The target is the plasmid stabilization protein from Planctomycetota; the sequence shown may be one domain of it.

Target sequence: MYTVRLKPQAQKFIEGQSKKVRRQLIQRIEALQEYPRPPASKCLDAHKKIYRVRSGNYRILYQIKDKELLVIVAKAGDRKDIYNNLKALLQSLSKG
Starting minibinder: SMGEKAKKIAKRLVEETKTTDEAVAIMRKLSAEELEAVRKVLNEYLEKLDKEKAKEKSPKKYEKLDKLIEYLEDVNIIMTIIQFDKLNQ

Structure prediction before any mutation:
């Protein structure tokens, strides 16, 4: 239903993982196409529609654009690393 | 001082909020400079909690630490979003 697009830093992180972890993260991201607000998700900003969803020890940070039926995956990372360089990420999201 | 204010606010976020909405209500009242100071204190506390969790042998206490850490990590991200908005006003 929703189209999923990955920002470069999310794609680079996922591509850098082992085959098993890449598959795990991709499956979680693909599930957002049908259900972008699963029970495991948390709304971090209702106005910007920024969410995070967990996948094991990993977090996926994403933005939902309901009118465009679009999910933008902004960042994926280890739970400790997900908020590194977050300001640059937010600038990227504000530009589209 | 800014350092003492930041410690006081970080303590409020840890001890006096149970939902991210409550944390947002506190953080929206702060300037971008104040938020930066609070975020640094919160990050130091989170690092302490991670070390404490790594040593914890009680399953019940481990779960409590894990839930607190997850909550404060969400607060940390939200704080950064709020700070970003204030700097781009």
């Amino acid at each position: 239903m929703y189209t999923v697009r990955l920002k470069p830093q999310a794609q680079k992180f996922i591509e850098g993982q082992s085959k098993k972890v890449r598959r795990q993260l991709i499956q979680r991201i693909e599930a957002l196409q049908e259900y972008p607000r699963p029970p495991a998700s948390k709304c971090l900003d209702a106005h910007k529609k920024i969410y995070r969803v967990r996948s094991g020890n990993y977090r996926i940070l994403y933005q939902i654009k309901d009118k465009e039926l679009l999910v933008i995956v902004a960042k994926a990372g280890d739970r400790k690393d997900i908020y590194n360089n977050l300001k640059a990420l937010l600038q990227s999201l504000s530009k589209g | 001082s800014m350092g003492e204010k930041a410690k006081k606010i970080a303590k409020r976020l840890v001890e006096e909020t149970k939902t991210t909405d409550e944390a947002v209500a506190i953080m929206r009242k702060l300037s971008a400079e104040e938020l930066e100071a609070v975020r640094k204190v919160l990050n130091e506390y989170l690092e302490k909690l991670d070390k404490e969790k790594a040593k914890e042998k009680s399953p019940k206490k481990y779960e409590k630490l894990d839930k607190l850490i997850e909550y404060l990590e969400d607060v940390n991200i939200i704080m950064t979003i709020i700070q970003f908005d204030k700097l781009n006003q």

All structures and outcomes here are computed: a structure prediction model's interface score, not a laboratory assay, decides whether a mutant counts as superior or inferior.

## Mutant 1: E70D and F84W

Q: Both replacements are in the binder's fourth helix. Glu70 forms salt bridges with target Arg52 and Arg54, and Phe84 packs against target Leu90 and Gln91. What happens if Glu70 is shortened to Asp and Phe84 enlarged to Trp?

A: Predicted affinity decreases, so the starting design remains the parent sequence. The model offers no reliable placement for either new side chain. Trp may be too bulky for the space Phe fills, but the two replacements are not separated.

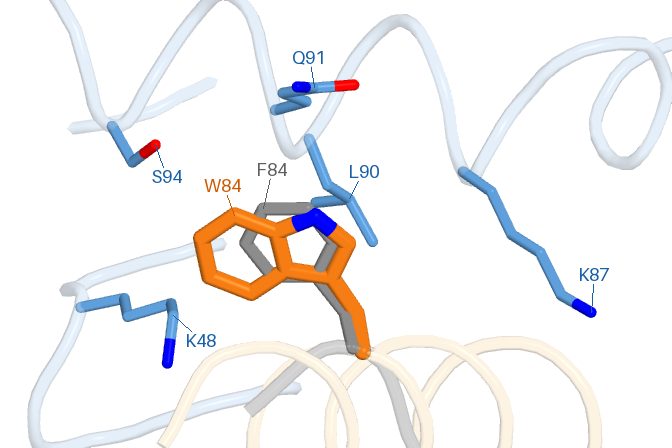
Close-up of F84W near target Lys48, Lys87, Leu90, Gln91 and Ser94, with the old side chain gray, the new one orange and the target's residues blue. Throughout, dashed lines are the polar contacts of just the one model drawn; the description keeps to bonds found in a majority of the models.

## Mutant 2: E73W, I81M and F84N

Q: In the same helix, Glu73 pairs with target Arg79. Ile81 sits among target Leu44, Asp45, Lys48, Ile50 and Leu90, while Phe84 covers Leu90 and Gln91. How does the binder fare with Trp, Met and Asn in their places?

A: It is far inferior by the score, and the parent sequence is unchanged. None of the three new contacts can be read with confidence. One likely contributor is Asn84, a polar side chain where an aromatic ring had packed on Leu90, though the triple change cannot prove it.

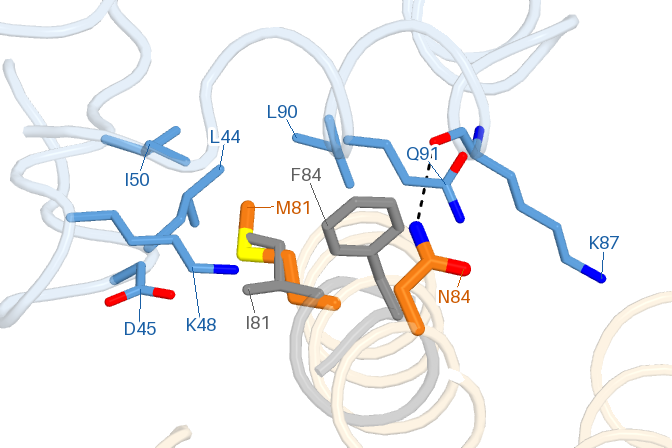
Close-up of I81M and F84N near target Leu44, Asp45, Lys48, Ile50, Lys87, Leu90 and Gln91.

## Mutant 3: E73P and D74S

Q: Glu73 again starts with its salt bridge to target Arg79. Its neighbor Asp74 packs on target Leu44 and forms a salt bridge with Arg52. What do Pro73 and Ser74 do?

A: Predicted affinity drops sharply, and the parent sequence stays in place. The modelled interface is too uncertain to list new contacts. Proline tends to disrupt helices, and Ser lacks the charge to pair with Arg52; either could contribute.

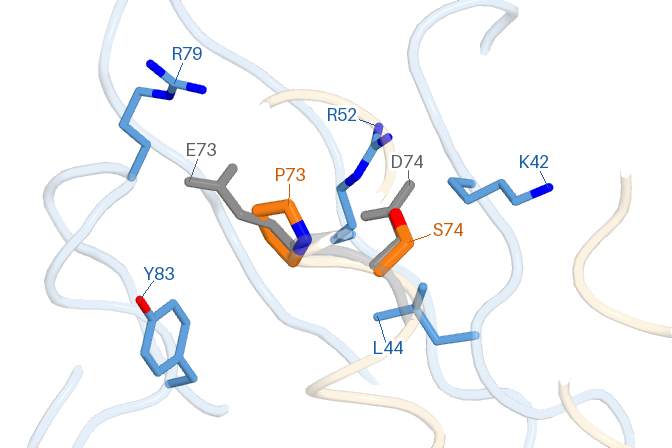
Close-up of E73P and D74S, laid onto the earlier design's pose, near target Lys42, Leu44, Arg52, Arg79 and Tyr83.

## Mutant 4: E70Q and T80W

Q: Here Glu70 loses its charge but keeps a similar size, and Thr80, which packs on target Leu86, becomes a large Trp. Does the score move?

A: Hardly at all: the mutant is on a par with the parent sequence, which is kept. Gln70 still packs on Arg54 and hydrogen-bonds to it, through both side chain and backbone. Trp80 reaches target Asn85, Leu86 and Lys87, and its side chain hydrogen-bonds to the backbone of Tyr83. Elsewhere, binder Asp74 gains a salt bridge with Arg54, while Glu36 loses its own with Lys87. These gains and losses may roughly cancel.

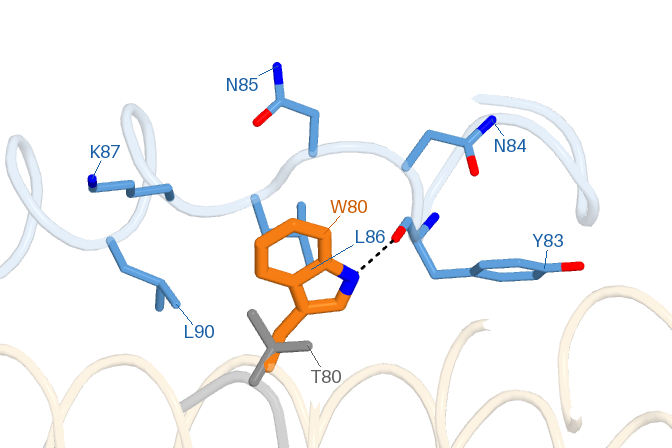
Close-up of T80W near target Tyr83, Asn84, Asn85, Leu86, Lys87 and Leu90.

## Mutant 5: I81Y

Q: This is a single replacement. Ile81 packs among target Leu44, Asp45, Lys48, Ile50 and Leu90. Can Tyr take over?

A: The mutant is far inferior by the score, and the parent sequence carries on. Tyr81 has no trustworthy modelled position. With nothing else changed, the loss belongs to this replacement; Tyr is probably too large, and its hydroxyl too polar, for a spot lined largely by Leu and Ile.

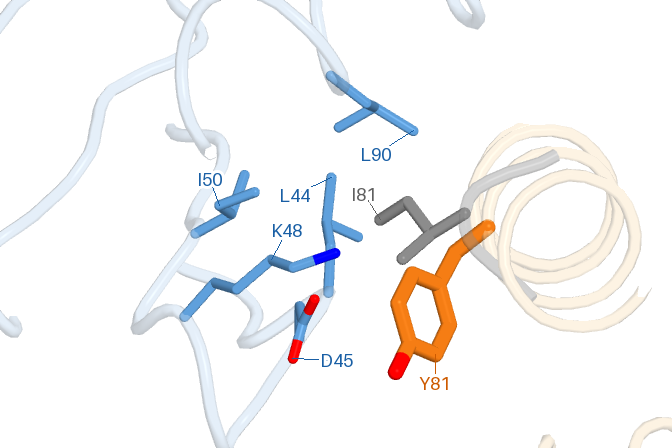
Close-up of I81Y near target Leu44, Asp45, Lys48, Ile50 and Leu90.

## Mutant 6: R39F and T80N

Q: Arg39, in the binder's third helix, lies close to target Lys87, which is also positive. Thr80 packs on target Leu86. What follows when they become Phe and Asn?

A: Predicted affinity increases, and this mutant becomes the parent sequence. Phe39 packs on target Tyr83, while Asn80 keeps Leu86 and adds a hydrogen bond to Lys87. Exchanging a like-charge neighbor for aromatic contact probably helps, but the share of each replacement is unknown.

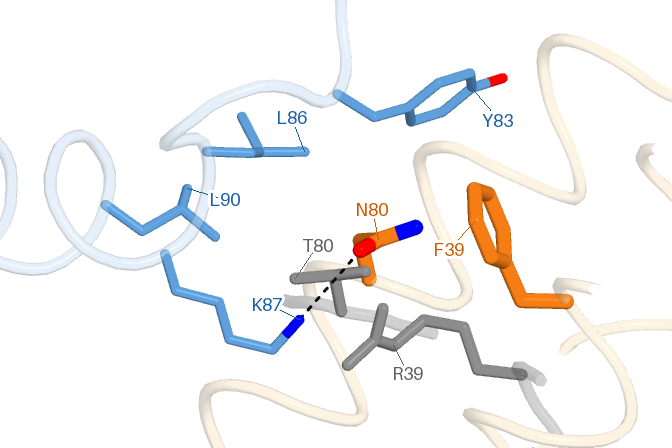
Close-up of T80N and R39F near target Tyr83, Leu86, Lys87 and Leu90.

## Mutant 7: I77A, F84V and D85A

Q: In the fourth helix, Ile77 now packs on target Leu44 and Tyr83, and Phe84 on Lys87, Leu90 and Gln91. Asp85 pairs with Lys48 despite lying near the negative Asp45. What if all three side chains are trimmed?

A: The score falls steeply; the parent sequence is retained. Ala77 and Val84 touch the same residues as before, but Ala85 has no lasting contact, and binder Phe39 loses Tyr83. The smaller side chains probably offer less surface for packing, and the salt bridge to Lys48 is gone.

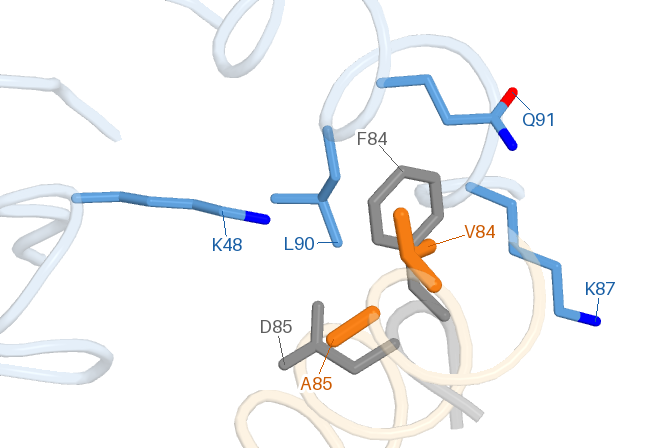
Close-up of F84V and D85A near target Lys48, Lys87, Leu90 and Gln91.

## Mutant 8: N76A

Q: Asn76, in the fourth helix, packs on target Tyr83. What does a small, nonpolar Ala do there by itself?

A: It is superior by the score and becomes the parent sequence. Ala76 still packs on Tyr83, and binder Ile77 now also meets target Ile82. A nonpolar side chain may simply suit this place beside an aromatic ring better than a polar amide.

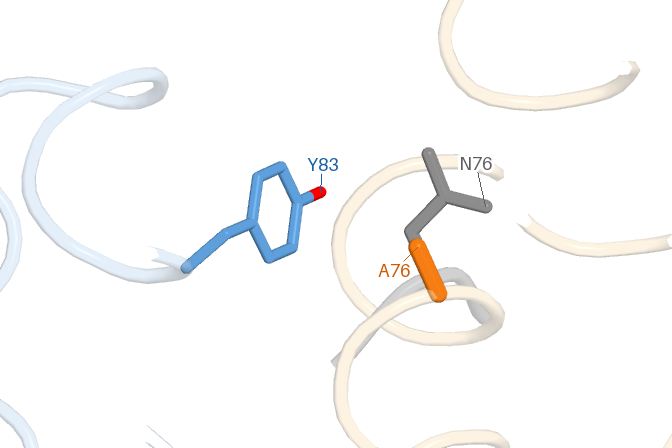
Close-up of N76A near target Tyr83.

## Mutant 9: N43S and K53E

Q: Both positions are in the third helix. Asn43 only grazes target Tyr83, and Lys53 has no lasting contact. Does Ser43 with Glu53 change the prediction?

A: Yes, predicted affinity rises, and the pair is carried forward. Ser43 touches Tyr83 as lightly as Asn did, whereas Glu53 forms a salt bridge with target Arg79. Binder Asp66 also pairs with Arg79, and Leu46 and Glu73 now pack on Tyr83. Opposite charge at position 53 is the likelier source of the gain, although the two were not tested apart.

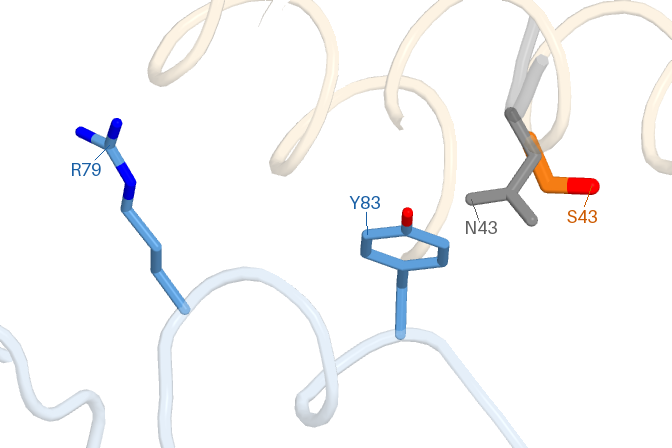
Close-up of N43S near target Arg79 and Tyr83.

## Mutant 10: I9V

Q: Ile9 is in the first helix and has no lasting contact with the target. What does shortening it to Val do?

A: Next to nothing: the score is essentially level, and the parent sequence stays. Val9 does not contact the target either. Glu73's salt bridge with Arg79 is absent from this model, yet the score barely registers it. A small change between similar nonpolar side chains, away from the target, would be expected to matter little.

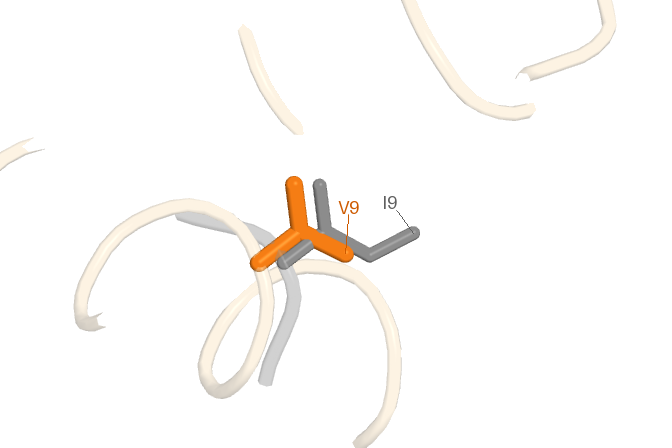
Close-up of I9V, with no target residue close enough to be drawn.

## Mutant 11: T20M, L46E and E53Q

Q: Thr20, in the second helix, packs on target Lys42 and hydrogen-bonds to it. In the third helix, Leu46 packs on Tyr83 and Glu53 pairs with Arg79. How do Met, Glu and Gln compare?

A: Much worse by the score, so the parent sequence is kept. Met20 loses its lasting contact, Glu46 packs on Tyr83 and hydrogen-bonds to it, and Gln53 has a hydrogen bond to Arg79 in place of the salt bridge. Binder Ile77 also loses Ile82 and Leu86. New salt bridges from Glu36, Glu70 and Asp74 do not rescue the prediction. Gln's missing charge may weaken the hold on Arg79, but the blame cannot be divided.

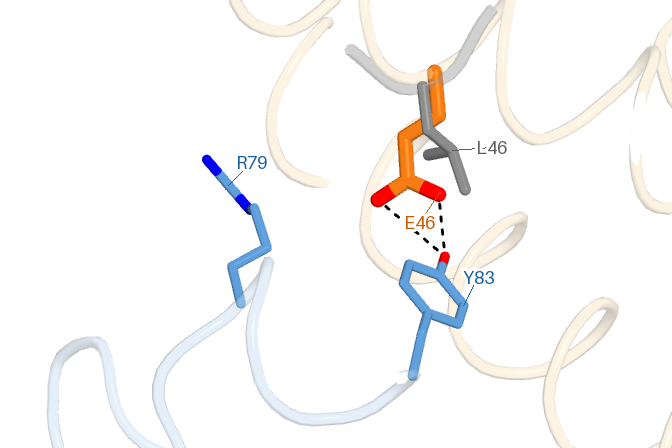
Close-up of L46E near target Arg79 and Tyr83.

## Mutant 12: E47D and E70M

Q: Glu47, in the third helix, has no lasting contact, while Glu70 packs on target Arg52 and forms salt bridges with Arg52 and Arg54. Can Asp47 and an uncharged Met70 hold the score?

A: They can: predicted affinity is practically unchanged, and the parent sequence remains. Asp47 grazes Tyr83. Met70 packs on Arg54, and its backbone hydrogen-bonds to the same residue. Binder Glu73 and Asp74 both gain salt bridges with Arg54, which may make up for the lost charge.

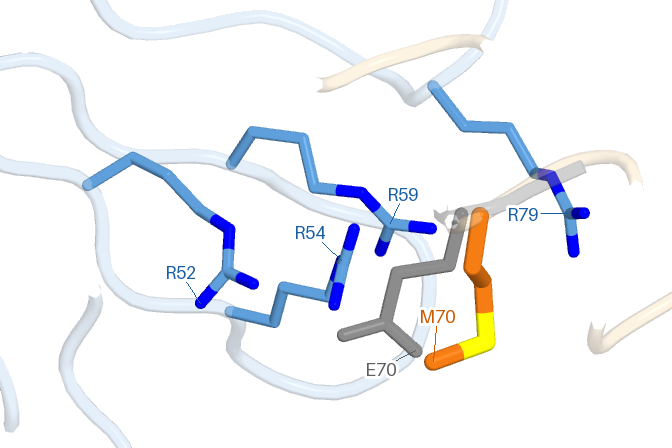
Close-up of E70M near target Arg52, Arg54, Arg59 and Arg79.

## Mutant 13: D50F, E73S and A76M

Q: Asp50, in the third helix, pairs with target Arg79. In the fourth, Glu73 pairs with Arg59 and Arg79 and packs on Tyr83, which Ala76 also touches. What if Phe, Ser and Met replace them, giving up those charges?

A: The mutant is superior by the score and becomes the parent sequence. Phe50 packs on Arg79 and Lys80, while Ser73 and Met76 both pack on Tyr83. Larger nonpolar side chains at 50 and 76 may outweigh the lost salt bridges, but the contacts do not settle which replacement matters most.

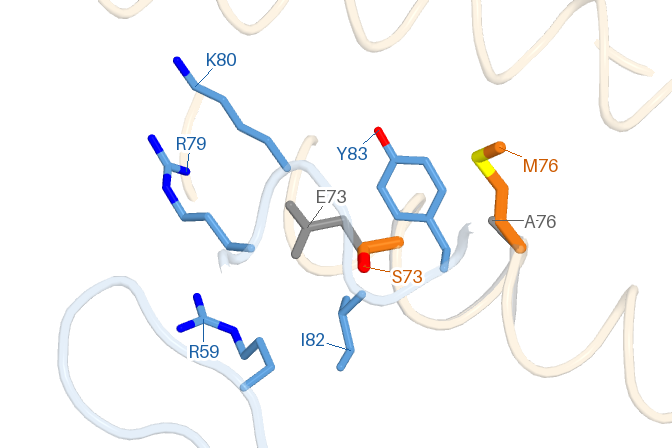
Close-up of E73S and A76M near target Arg59, Arg79, Lys80, Ile82 and Tyr83.

## Mutant 14: F39L and D74W

Q: Phe39 packs on target Tyr83, and Asp74 packs on Leu44 while pairing with Arg52. What do Leu39 and Trp74 bring?

A: A large fall in predicted affinity; the parent sequence is untouched. Neither new side chain has a dependable modelled contact. Trp cannot replace Asp's negative charge opposite Arg52, a plausible but unisolated cause.

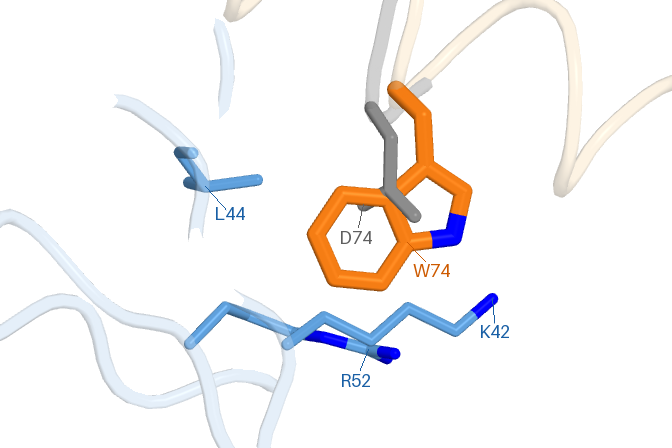
Close-up of D74W near target Lys42, Leu44 and Arg52.

## Mutant 15: E70F, S73D and I78T

Q: In the fourth helix, Glu70 pairs with target Arg52 and Arg54, Ser73 packs on Tyr83, and Ile78 packs on Leu44. How do Phe, Asp and Thr perform?

A: Far below the parent sequence, which is kept. Phe70 packs on Arg52, Arg54 and Arg59, and Asp73 pairs with Arg59 and packs on Arg79, yet Thr78 only grazes Leu44. The smaller, more polar Thr probably suits Leu44 less well, though all three changes came together.

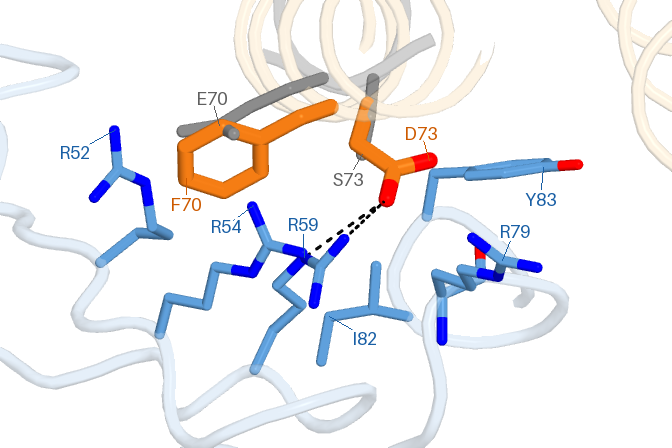
Close-up of E70F and S73D near target Arg52, Arg54, Arg59, Arg79, Ile82 and Tyr83.

## Mutant 16: F50L, S73A and F84E

Q: Phe50 packs on target Arg79 and Lys80, Ser73 on Tyr83, and Phe84 on Leu90, Gln91 and Ser94. What happens with Leu, Ala and Glu?

A: The score drops heavily, and the parent sequence stands. Leu50 keeps only Lys80, Ala73 still packs on Tyr83, and Glu84 keeps only Gln91. A charged side chain is a poor match for Leu90, which may explain part of the loss.

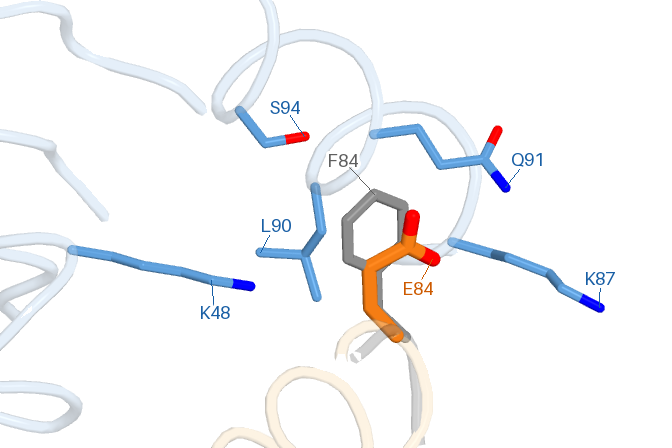
Close-up of F84E near target Lys48, Lys87, Leu90, Gln91 and Ser94.

## The final design

The overall best is the mutant with D50F, E73S and A76M, built on the earlier accepted replacements. By the score it is far superior to the starting design.

Final sequence: SMGEKAKKIAKRLVEETKTTDEAVAIMRKLSAEELEAVFKVLSEYLEKLFKEEAKEKSPKKYEKLDKLIEYLSDVMIIMNIIQFDKLNQ

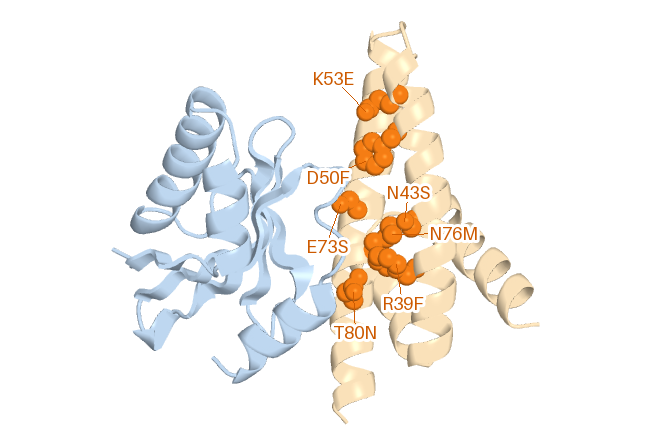
The whole final complex, with the target pale blue, the binder pale orange and the side chains that differ from the start as orange spheres.

## What this target wants from a binder

The predictions favor a nonpolar core on the fourth helix. Ile81 is the clearest case, since Tyr alone costs a great deal there. Ile77, Ile78 and Phe84 fit the same pattern beside target Leu44, Leu86 and Leu90, but their replacements were tested only in groups.

Around target Tyr83, they favor nonpolar contact: Ala76 beats Asn on its own, and Phe39 and Met76 arrive in improved groups. Phe50 does too, packing on Arg79 and Lys80.

Negative charge suits the target's basic patches. Asp74 faces Arg52, Glu53 faces Arg79 and Asp85 faces Lys48; every mutant that removes one of these charges scores far worse, always alongside other changes. Position 70 is more forgiving, as Gln and Met both appear in mutants that hold level. Thr20 is best left on Lys42, with the same caution about grouped changes.

What to avoid is a positive side chain near Lys87 or Arg79, proline within the fourth helix, and polar or poorly fitting side chains in the core.